# Designing a minibinder for a bacterial universal stress protein

Target, a bacterial universal stress protein: MIVVKNEEEGVMQVKKILVPIDFSENANRVIEYGAFAAKTFGAEMEAIFVAQTFQDYSEFFEPHMPIIQFEEDLVAGAKERMTTFLKENLDASVICKGVVLSGDISETIIEYVKQHHVDLVVMGTHGYKGLEKVLFGSIAEKVVKMSPCPVLTINPYR

Starting minibinder: EDEEDRKFRREERIIRFLKKLVIRFFRLLRKRKDDDDEDARKLKKKLMRILEQLYYLFESTGNNDAAEVLRELIEAAR

Backbone model:
């Protein structure tokens, strides 16, 4: 039961990198930093998009409103965009898995890090100005505070 | 072919649903007069996130007409 692997493989051994994206104009910059980090560490990379769900608030909707269909449509569109996004922004030499889920955005990212043994998160701290300064700030802040692995934050305006 | 029609029908469903959602959101705000209504604040936050996600999806794929509808809905919901 004695561990013979040295501790150099702990935090400094990055084998899997997760890049949350939102397909905003800044996502190109964030995924490029993710690719750079993946190349530097010799790590695999995954990009994740989390479609926001309304399941907690279904009581505010008529029984005939197609909430489930809407969430399926959002996920389907996001999957299609993820495929083209990765092809457009990554060299063919970079292997990146695209992941599309639905749920609470920050909680889903944090749970994915735990369940899939992510070693590093690379994410933006700012989104599209005017539309995002309230929402994306709180997502990045929560991920930084709650992530079980290091988080590398990118300010896409610098 | 069938893929193009499927994407068009999906976009129509999304826009139709979002217009209904925004209208219901405003109705709920009128009925909930409490400034400390936590549920209304959480719903508005989720509504704004979904509208922004779809705005970026449509904009990033060059669907400028749909993106403009989303921009208008976002401004109306603020």
């Amino acid at each position: 039961m004695i561990v013979v692997k040295n501790e150099e493989e702990g935090v400094m051994q990055v084998k899997k990198i997760l890049v949350p994206i939102d397909f905003s104009e800044n996502a190109n910059r964030v995924i490029e930093y993710g690719a750079f980090a993946a190349k530097t560490f010799g790590a695999e990379m995954e990009a994740i998009f989390v479609a926001q769900t309304f399941q907690d608030y279904s009581e505010f909707f008529e029984p005939h409103m197609p909430i489930i269909q809407f969430e399926e449509d959002l996920v389907a569109g996001a999957k299609e965009r993820m495929t083209t996004f990765l092809k457009e922004n990554l060299d063919a030499s970079v292997i990146c898995k695209g992941v599309v889920l639905s749920g609470d955005i920050s909680e889903t990212i944090i749970e994915y890090v735990k369940q899939h043994h992510v070693d590093l998160v690379v994410m933006g701290t700012h989104g599209y100005k005017g539309l995002e300064k309230v929402l994306f700030g709180s997502i990045a802040e929560k991920v930084v505070k709650m992530s079980p692995c290091p988080v590398l934050t990118i300010n896409p305006y610098r | 072919e069938d893929e193009e029609d499927r994407k068009f029908r999906r976009e129509e469903r999304i826009i139709r649903f979002l217009k209904k959602l925004v209208i219901r959101f405003f109705r709920l705000l009128r009925k909930r007069k409490d400034d400390d209504d936590e549920d209304a604040r959480k719903l508005k936050k989720k509504l704004m996130r979904i509208l922004e996600q779809l705005y970026y999806l449509f904009e990033s794929t060059g669907n400028n007409d749909a993106a403009e509808v989303l921009r208008e809905l976002i401004e109306a919901a603020r």

All structures and effects on binding described here are a prediction model's presumably reasonable guesses, and none was measured.

## The middle of the binder's second helix

Trial 1 made the change L54A, shortening a binder leucine that lay against the target's Phe70 and Leu74. By the model, the result was more likely to bind than the starting design, and it became the parent sequence. Ala54 had no consistent partner, so its own contacts did not explain the gain. Elsewhere, binder Arg49 reached target Ile105, binder Arg78 hydrogen-bonded to the backbone of target Leu131, and binder Asp39 no longer sat near the like-charged target Glu59. The smaller side chain may have let the helix settle differently.

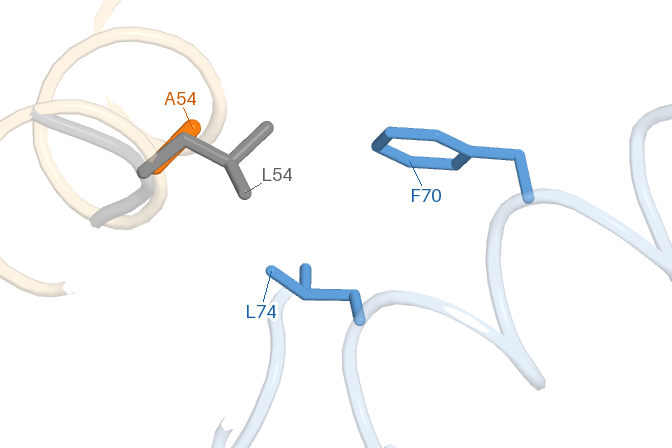
L54A beside target Phe70 and Leu74, with the old side chain in gray, the new one in orange and target residues in blue. The close-ups each come from a single predicted structure, whose polar contacts are dashed; the text goes by what most predictions agree on, which may be fewer bonds.

Trial 2 combined E52P and Q53T. Binder Glu52 had touched target Leu131, while binder Gln53 lay against the target's Phe49 and Ala51 and hydrogen-bonded to the backbone of its Val50 and Gln52. The model rated this pair far less likely to bind than the parent sequence. Both new residues met target Tyr128, and Thr53 still touched Phe49, but the bonds to the target's strand were gone. Threonine was probably too short to make them, and proline may have distorted the helix; this trial could not separate the two.

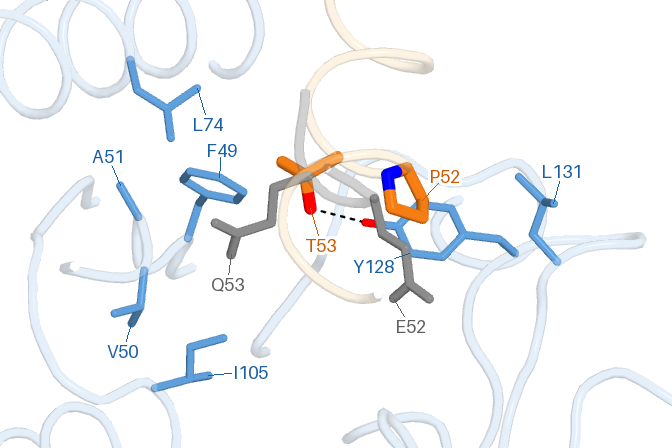
E52P and Q53T, with target Phe49, Val50, Ala51, Tyr128 and Leu131.

Trial 3 replaced the same strand-bonding glutamine on its own, with Q53H. Binding became far less likely, by the model. His53 kept only the contact with target Phe49. Both replacements at this position had lost the backbone hydrogen bonds, which suggested that glutamine's reach and its amide, both donor and acceptor, suited the edge of this strand.

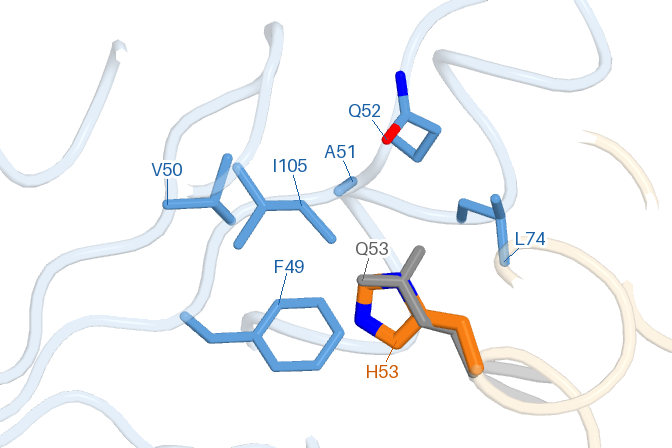
Q53H beside target Phe49, Val50, Ala51 and Gln52.

## Nonpolar contacts along the first two helices

Trial 4 introduced F17T in the first helix, where the binder's ring had rested on target Met65, Pro66, Ile67 and Phe70. The model found it about as likely to bind as the parent sequence, which was retained. Thr17 touched only Phe70, while binder Arg24 gained target Phe61. The ring's wider contacts were apparently dispensable.

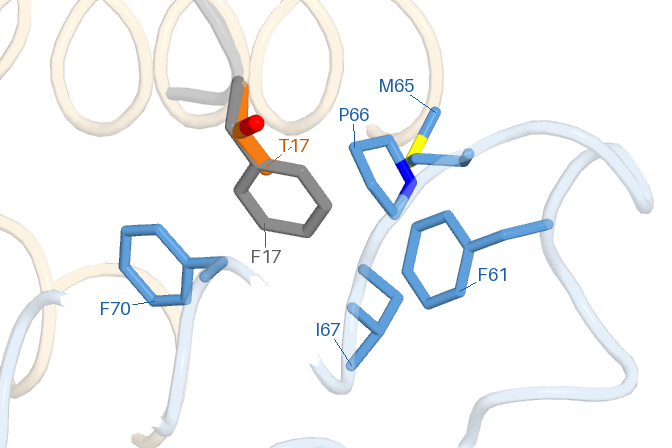
F17T among target Met65, Pro66, Ile67 and Phe70.

In trial 5, Y56W enlarged a binder ring that touched target Phe23, Ser24 and Leu131. The predicted likelihood of binding stayed about level, and the change was not kept. Trp56 held on to Ser24 and Leu131 and exchanged Phe23 for target Tyr128, so one aromatic contact may have compensated for another.

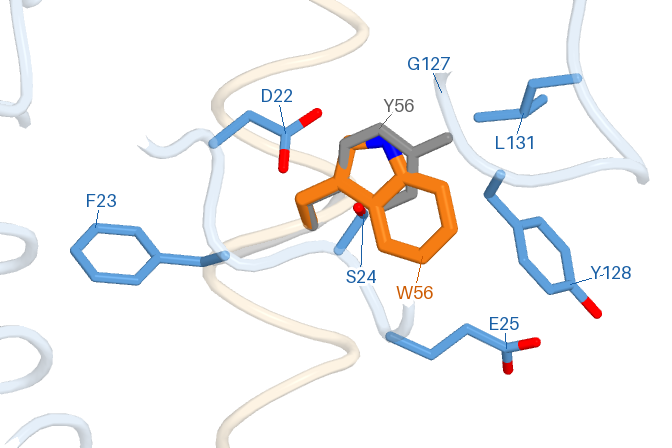
Y56W with target Phe23, Ser24, Tyr128 and Leu131.

Trial 6 paired L57Y with R78M. Binder Leu57 had sat against target Gly77 and Arg81, and Arg78, at the binder's C-terminus, had bonded to the backbone of target Leu131. By the model, the pair was about equally likely to bind, and the parent sequence stood. Tyr57 kept the leucine's partners, and Met78 lay against target Gly130 and Leu131. Both sites seemed to accept different chemistry, although opposing effects could have cancelled.

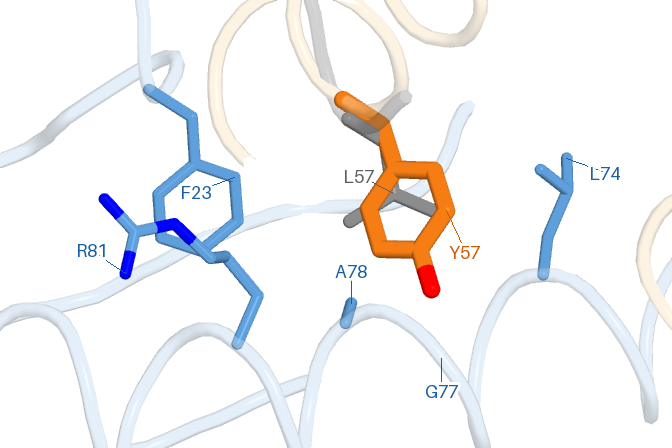
L57Y near target Phe23, Gly77 and Arg81.

Trial 7 tested L21W at a binder leucine nestled among the target's Phe54, Phe60 and Phe61. This design was less likely to bind, according to the model. Trp21 still touched Phe54 and Phe61 but lost Phe60. The broad, rigid indole probably fitted this cluster of rings less well than leucine did.

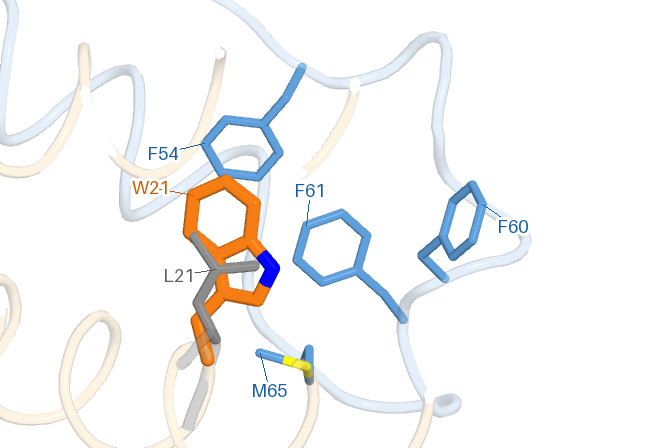
L21W among target Phe54, Phe60, Phe61 and Met65.

Trial 8 brought together L18V and R49F. Binder Leu18 had touched target Phe70; binder Arg49 had stretched across target Gln52, Ile105, Leu135 and Ile139, hydrogen-bonding to the Leu135 backbone. The model judged the pair less likely to bind than the parent sequence. Both new residues kept the same neighbours, but Phe49 of the binder lacked the hydrogen bond. That loss, the ring's bulk, or valine's shorter reach and weaker helix preference could have been responsible.

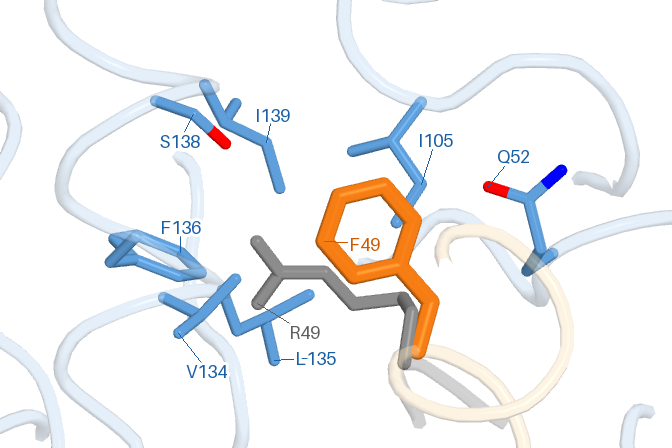
R49F beside target Gln52, Ile105, Leu135 and Ile139.

## Charged side chains and the target's aromatic loop

Trial 9 made the changes R24A and M48Y. Binder Arg24 had leaned on target Phe60 and bonded to its backbone, while binder Met48 only grazed target Leu135. Binding was about as likely as before, by the model, and neither change was carried forward. Ala24 touched target Phe61, and Tyr48 found no lasting partner. The arginine's hydrogen bond did not appear essential.

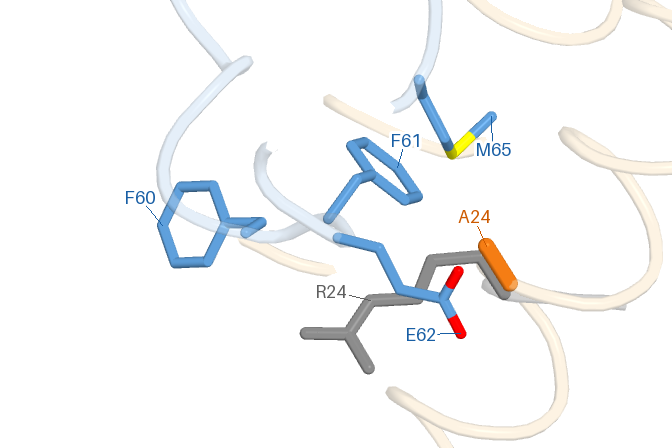
R24A beside target Phe60, Phe61, Glu62 and Met65.

Trial 10 replaced two binder arginines through R13H and R27E. Arg13 had formed a salt bridge with target Asp73, and Arg27 had made only glancing contact with target Glu62. The model saw little difference in the likelihood of binding, so the parent sequence remained. His13 just brushed Asp73, and Glu27 had no regular contact. These charge pairings may have contributed little, as is common where water competes for them.

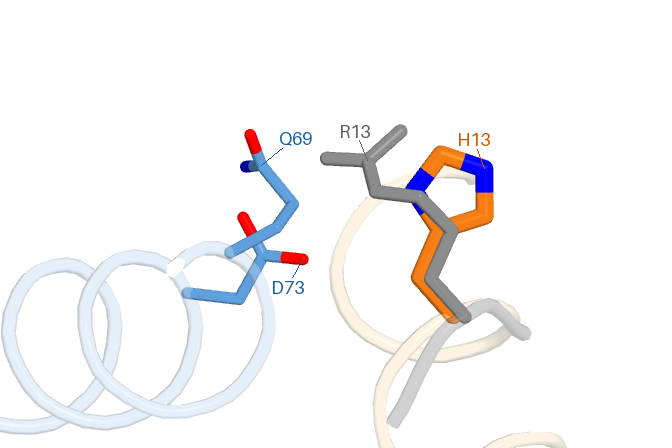
R13H with target Gln69 and Asp73.

Trial 11 combined L43I and R78G. Binder Leu43 had lain against target Phe54, Tyr57 and Phe60, and binder Arg78 had bonded to the backbone of target Leu131. In the prediction, this design was roughly as likely to bind as the parent sequence and did not replace it. Ile43 kept the same partners, as might be expected of a similarly sized aliphatic residue. Gly78 lost touch with the target, suggesting that the terminal hydrogen bond mattered little.

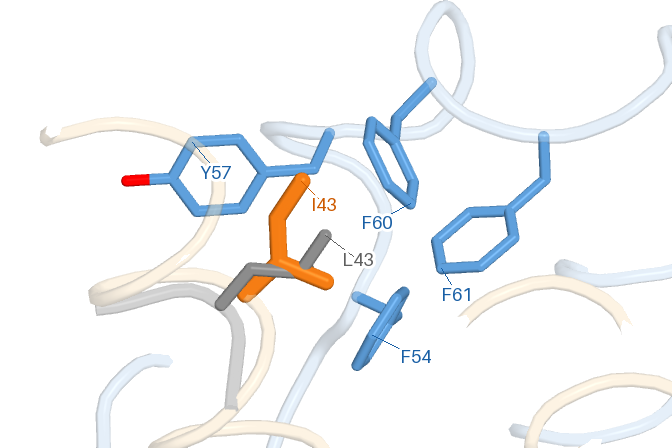
L43I among target Phe54, Tyr57, Phe60 and Phe61.

In trial 12, K20F replaced a binder lysine that only skimmed target Met65. The modelled chance of binding was essentially unchanged, and the lysine was kept. Phe20 likewise only skimmed Met65, so the position probably lay too far toward the rim for a ring to bury much surface.

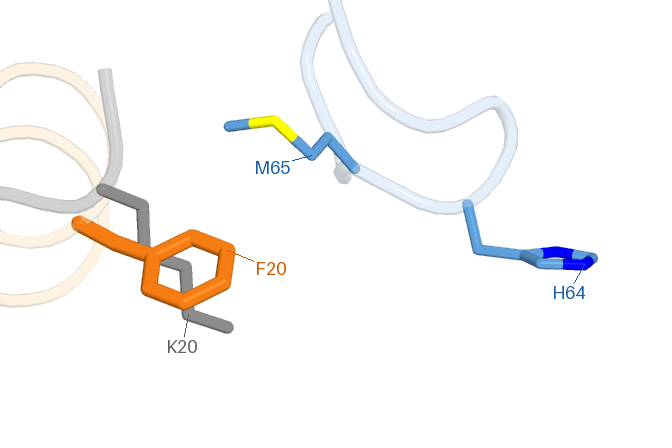
K20F near target His64 and Met65.

## Around the target's Phe54 and Leu135

Trial 13 made the change L21D, at the binder leucine that touched target Phe54, Phe60 and Phe61. By the model, it was less likely to bind than the parent sequence. Asp21 lost those rings and met target Met65 and Pro66 instead. Burying a carboxylate among phenylalanines is costly, and together with L21W this suggested a need for both nonpolar character and moderate size.

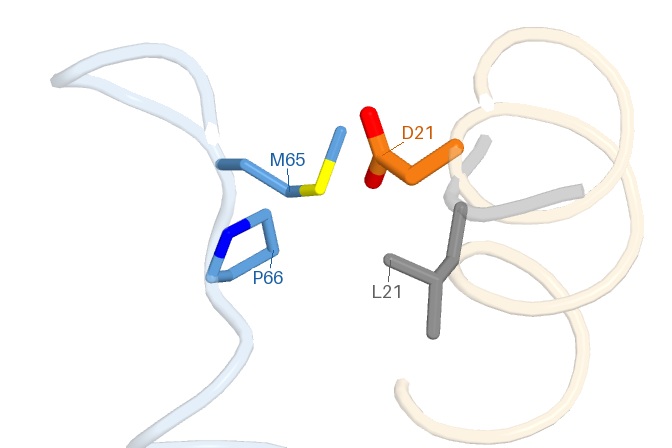
L21D near target Met65 and Pro66, with the old binder superimposed on the new pose.

Trial 14 tested R49I, removing the binder arginine that spanned target Gln52, Ile105, Leu135 and Ile139 and bonded to the Leu135 backbone. The model rated it about equally likely to bind, leaving the parent sequence in place. Ile49 touched only Gln52 and Leu135, without the hydrogen bond. Losing that bond was therefore an unlikely explanation, by itself, for trial 8.

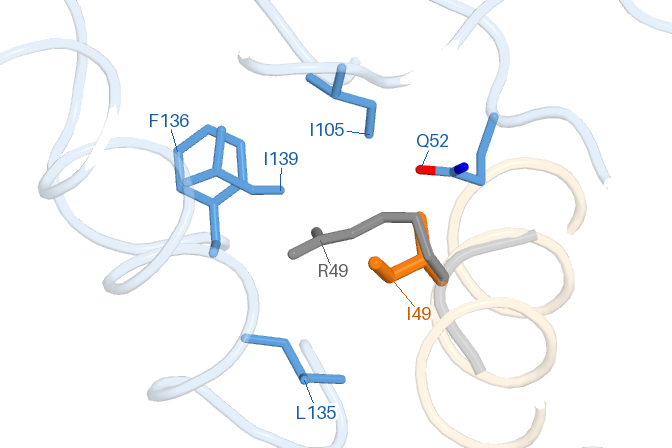
R49I with target Gln52, Ile105, Leu135 and Ile139.

Trial 15 cut the same arginine back further with R49S. Binding was again about as likely, by the model, and the change was not adopted. Ser49 made only faint contact with target Gln52, Ile105 and Leu135. Since even a small polar residue sufficed, the decline in trial 8 more plausibly came from the phenyl ring, from L18V, or from both.

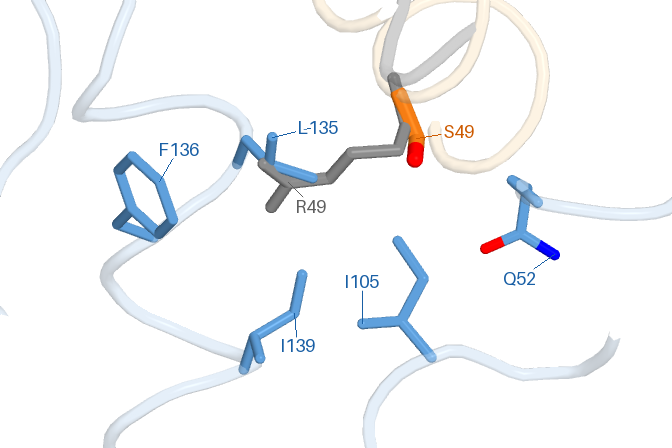
R49S near target Gln52, Ile105, Leu135 and Ile139.

Trial 16 paired L43F with R78L. Binder Leu43 had touched target Phe54, Tyr57 and Phe60, and binder Arg78 had bonded to the backbone of target Leu131. The model found this design more likely to bind, and both changes entered the parent sequence. Phe43 lay against target Phe54, Ser58, Phe60 and Phe61, and Leu78 rested on Leu131. Binder Arg24 also gained target Phe61, Glu62 and a hydrogen bond to the backbone of target Glu59. The new ring may have filled the aromatic cluster better than leucine or isoleucine, while Leu78 offered a nonpolar contact. Met78 had also touched Leu131 without a gain, but neither change was tested alone, so the credit belonged to the pair.

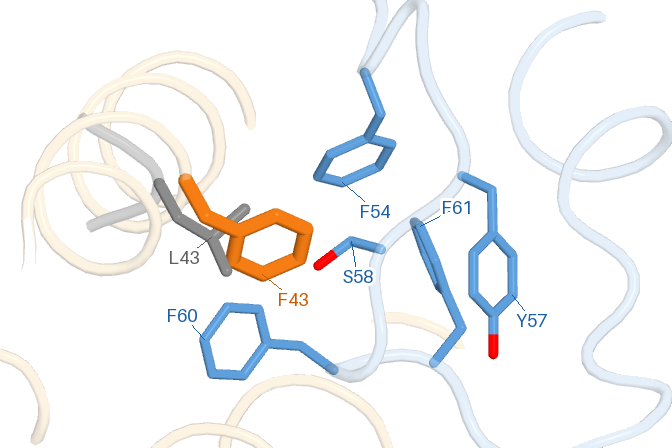
L43F among target Phe54, Tyr57, Ser58, Phe60 and Phe61.

## The whole interface

The best design carried L43F, L54A and R78L. By the model, it was more likely to bind than the starting design, and its interface was predicted with confidence.

Final sequence: EDEEDRKFRREERIIRFLKKLVIRFFRLLRKRKDDDDEDARKFKKKLMRILEQAYYLFESTGNNDAAEVLRELIEAAL

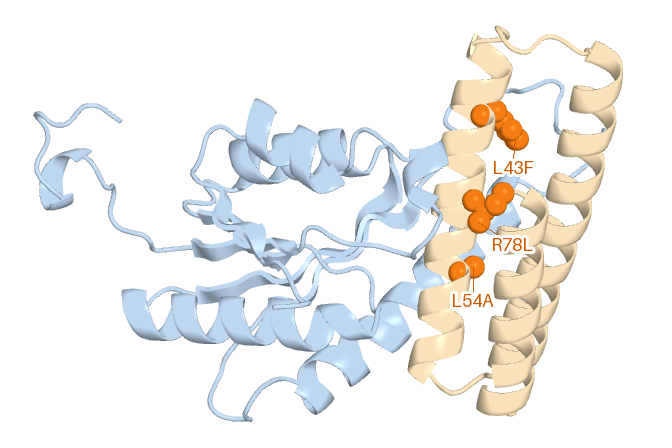
The final complex, with the target in pale blue, the binder in pale orange and the side chains from L43F, L54A and R78L as orange spheres.

The predictions most clearly favored glutamine at binder position 53, hydrogen-bonded to the target's strand at Val50 and Gln52, and a medium-sized nonpolar residue such as leucine at position 21, facing the target's phenylalanine-rich loop. They preferred alanine to leucine at binder position 54. They also favored, as a pair, phenylalanine at position 43 against that loop and leucine at position 78 against target Leu131.

Binder positions 13, 17, 20, 24, 27, 48, 56 and 57 tolerated the replacements tried, and position 49 accepted isoleucine or serine, so extensive contact did not always mark an essential residue. The predictions argued against histidine at binder position 53, tryptophan or aspartate at position 21, and the combinations of E52P with Q53T and L18V with R49F.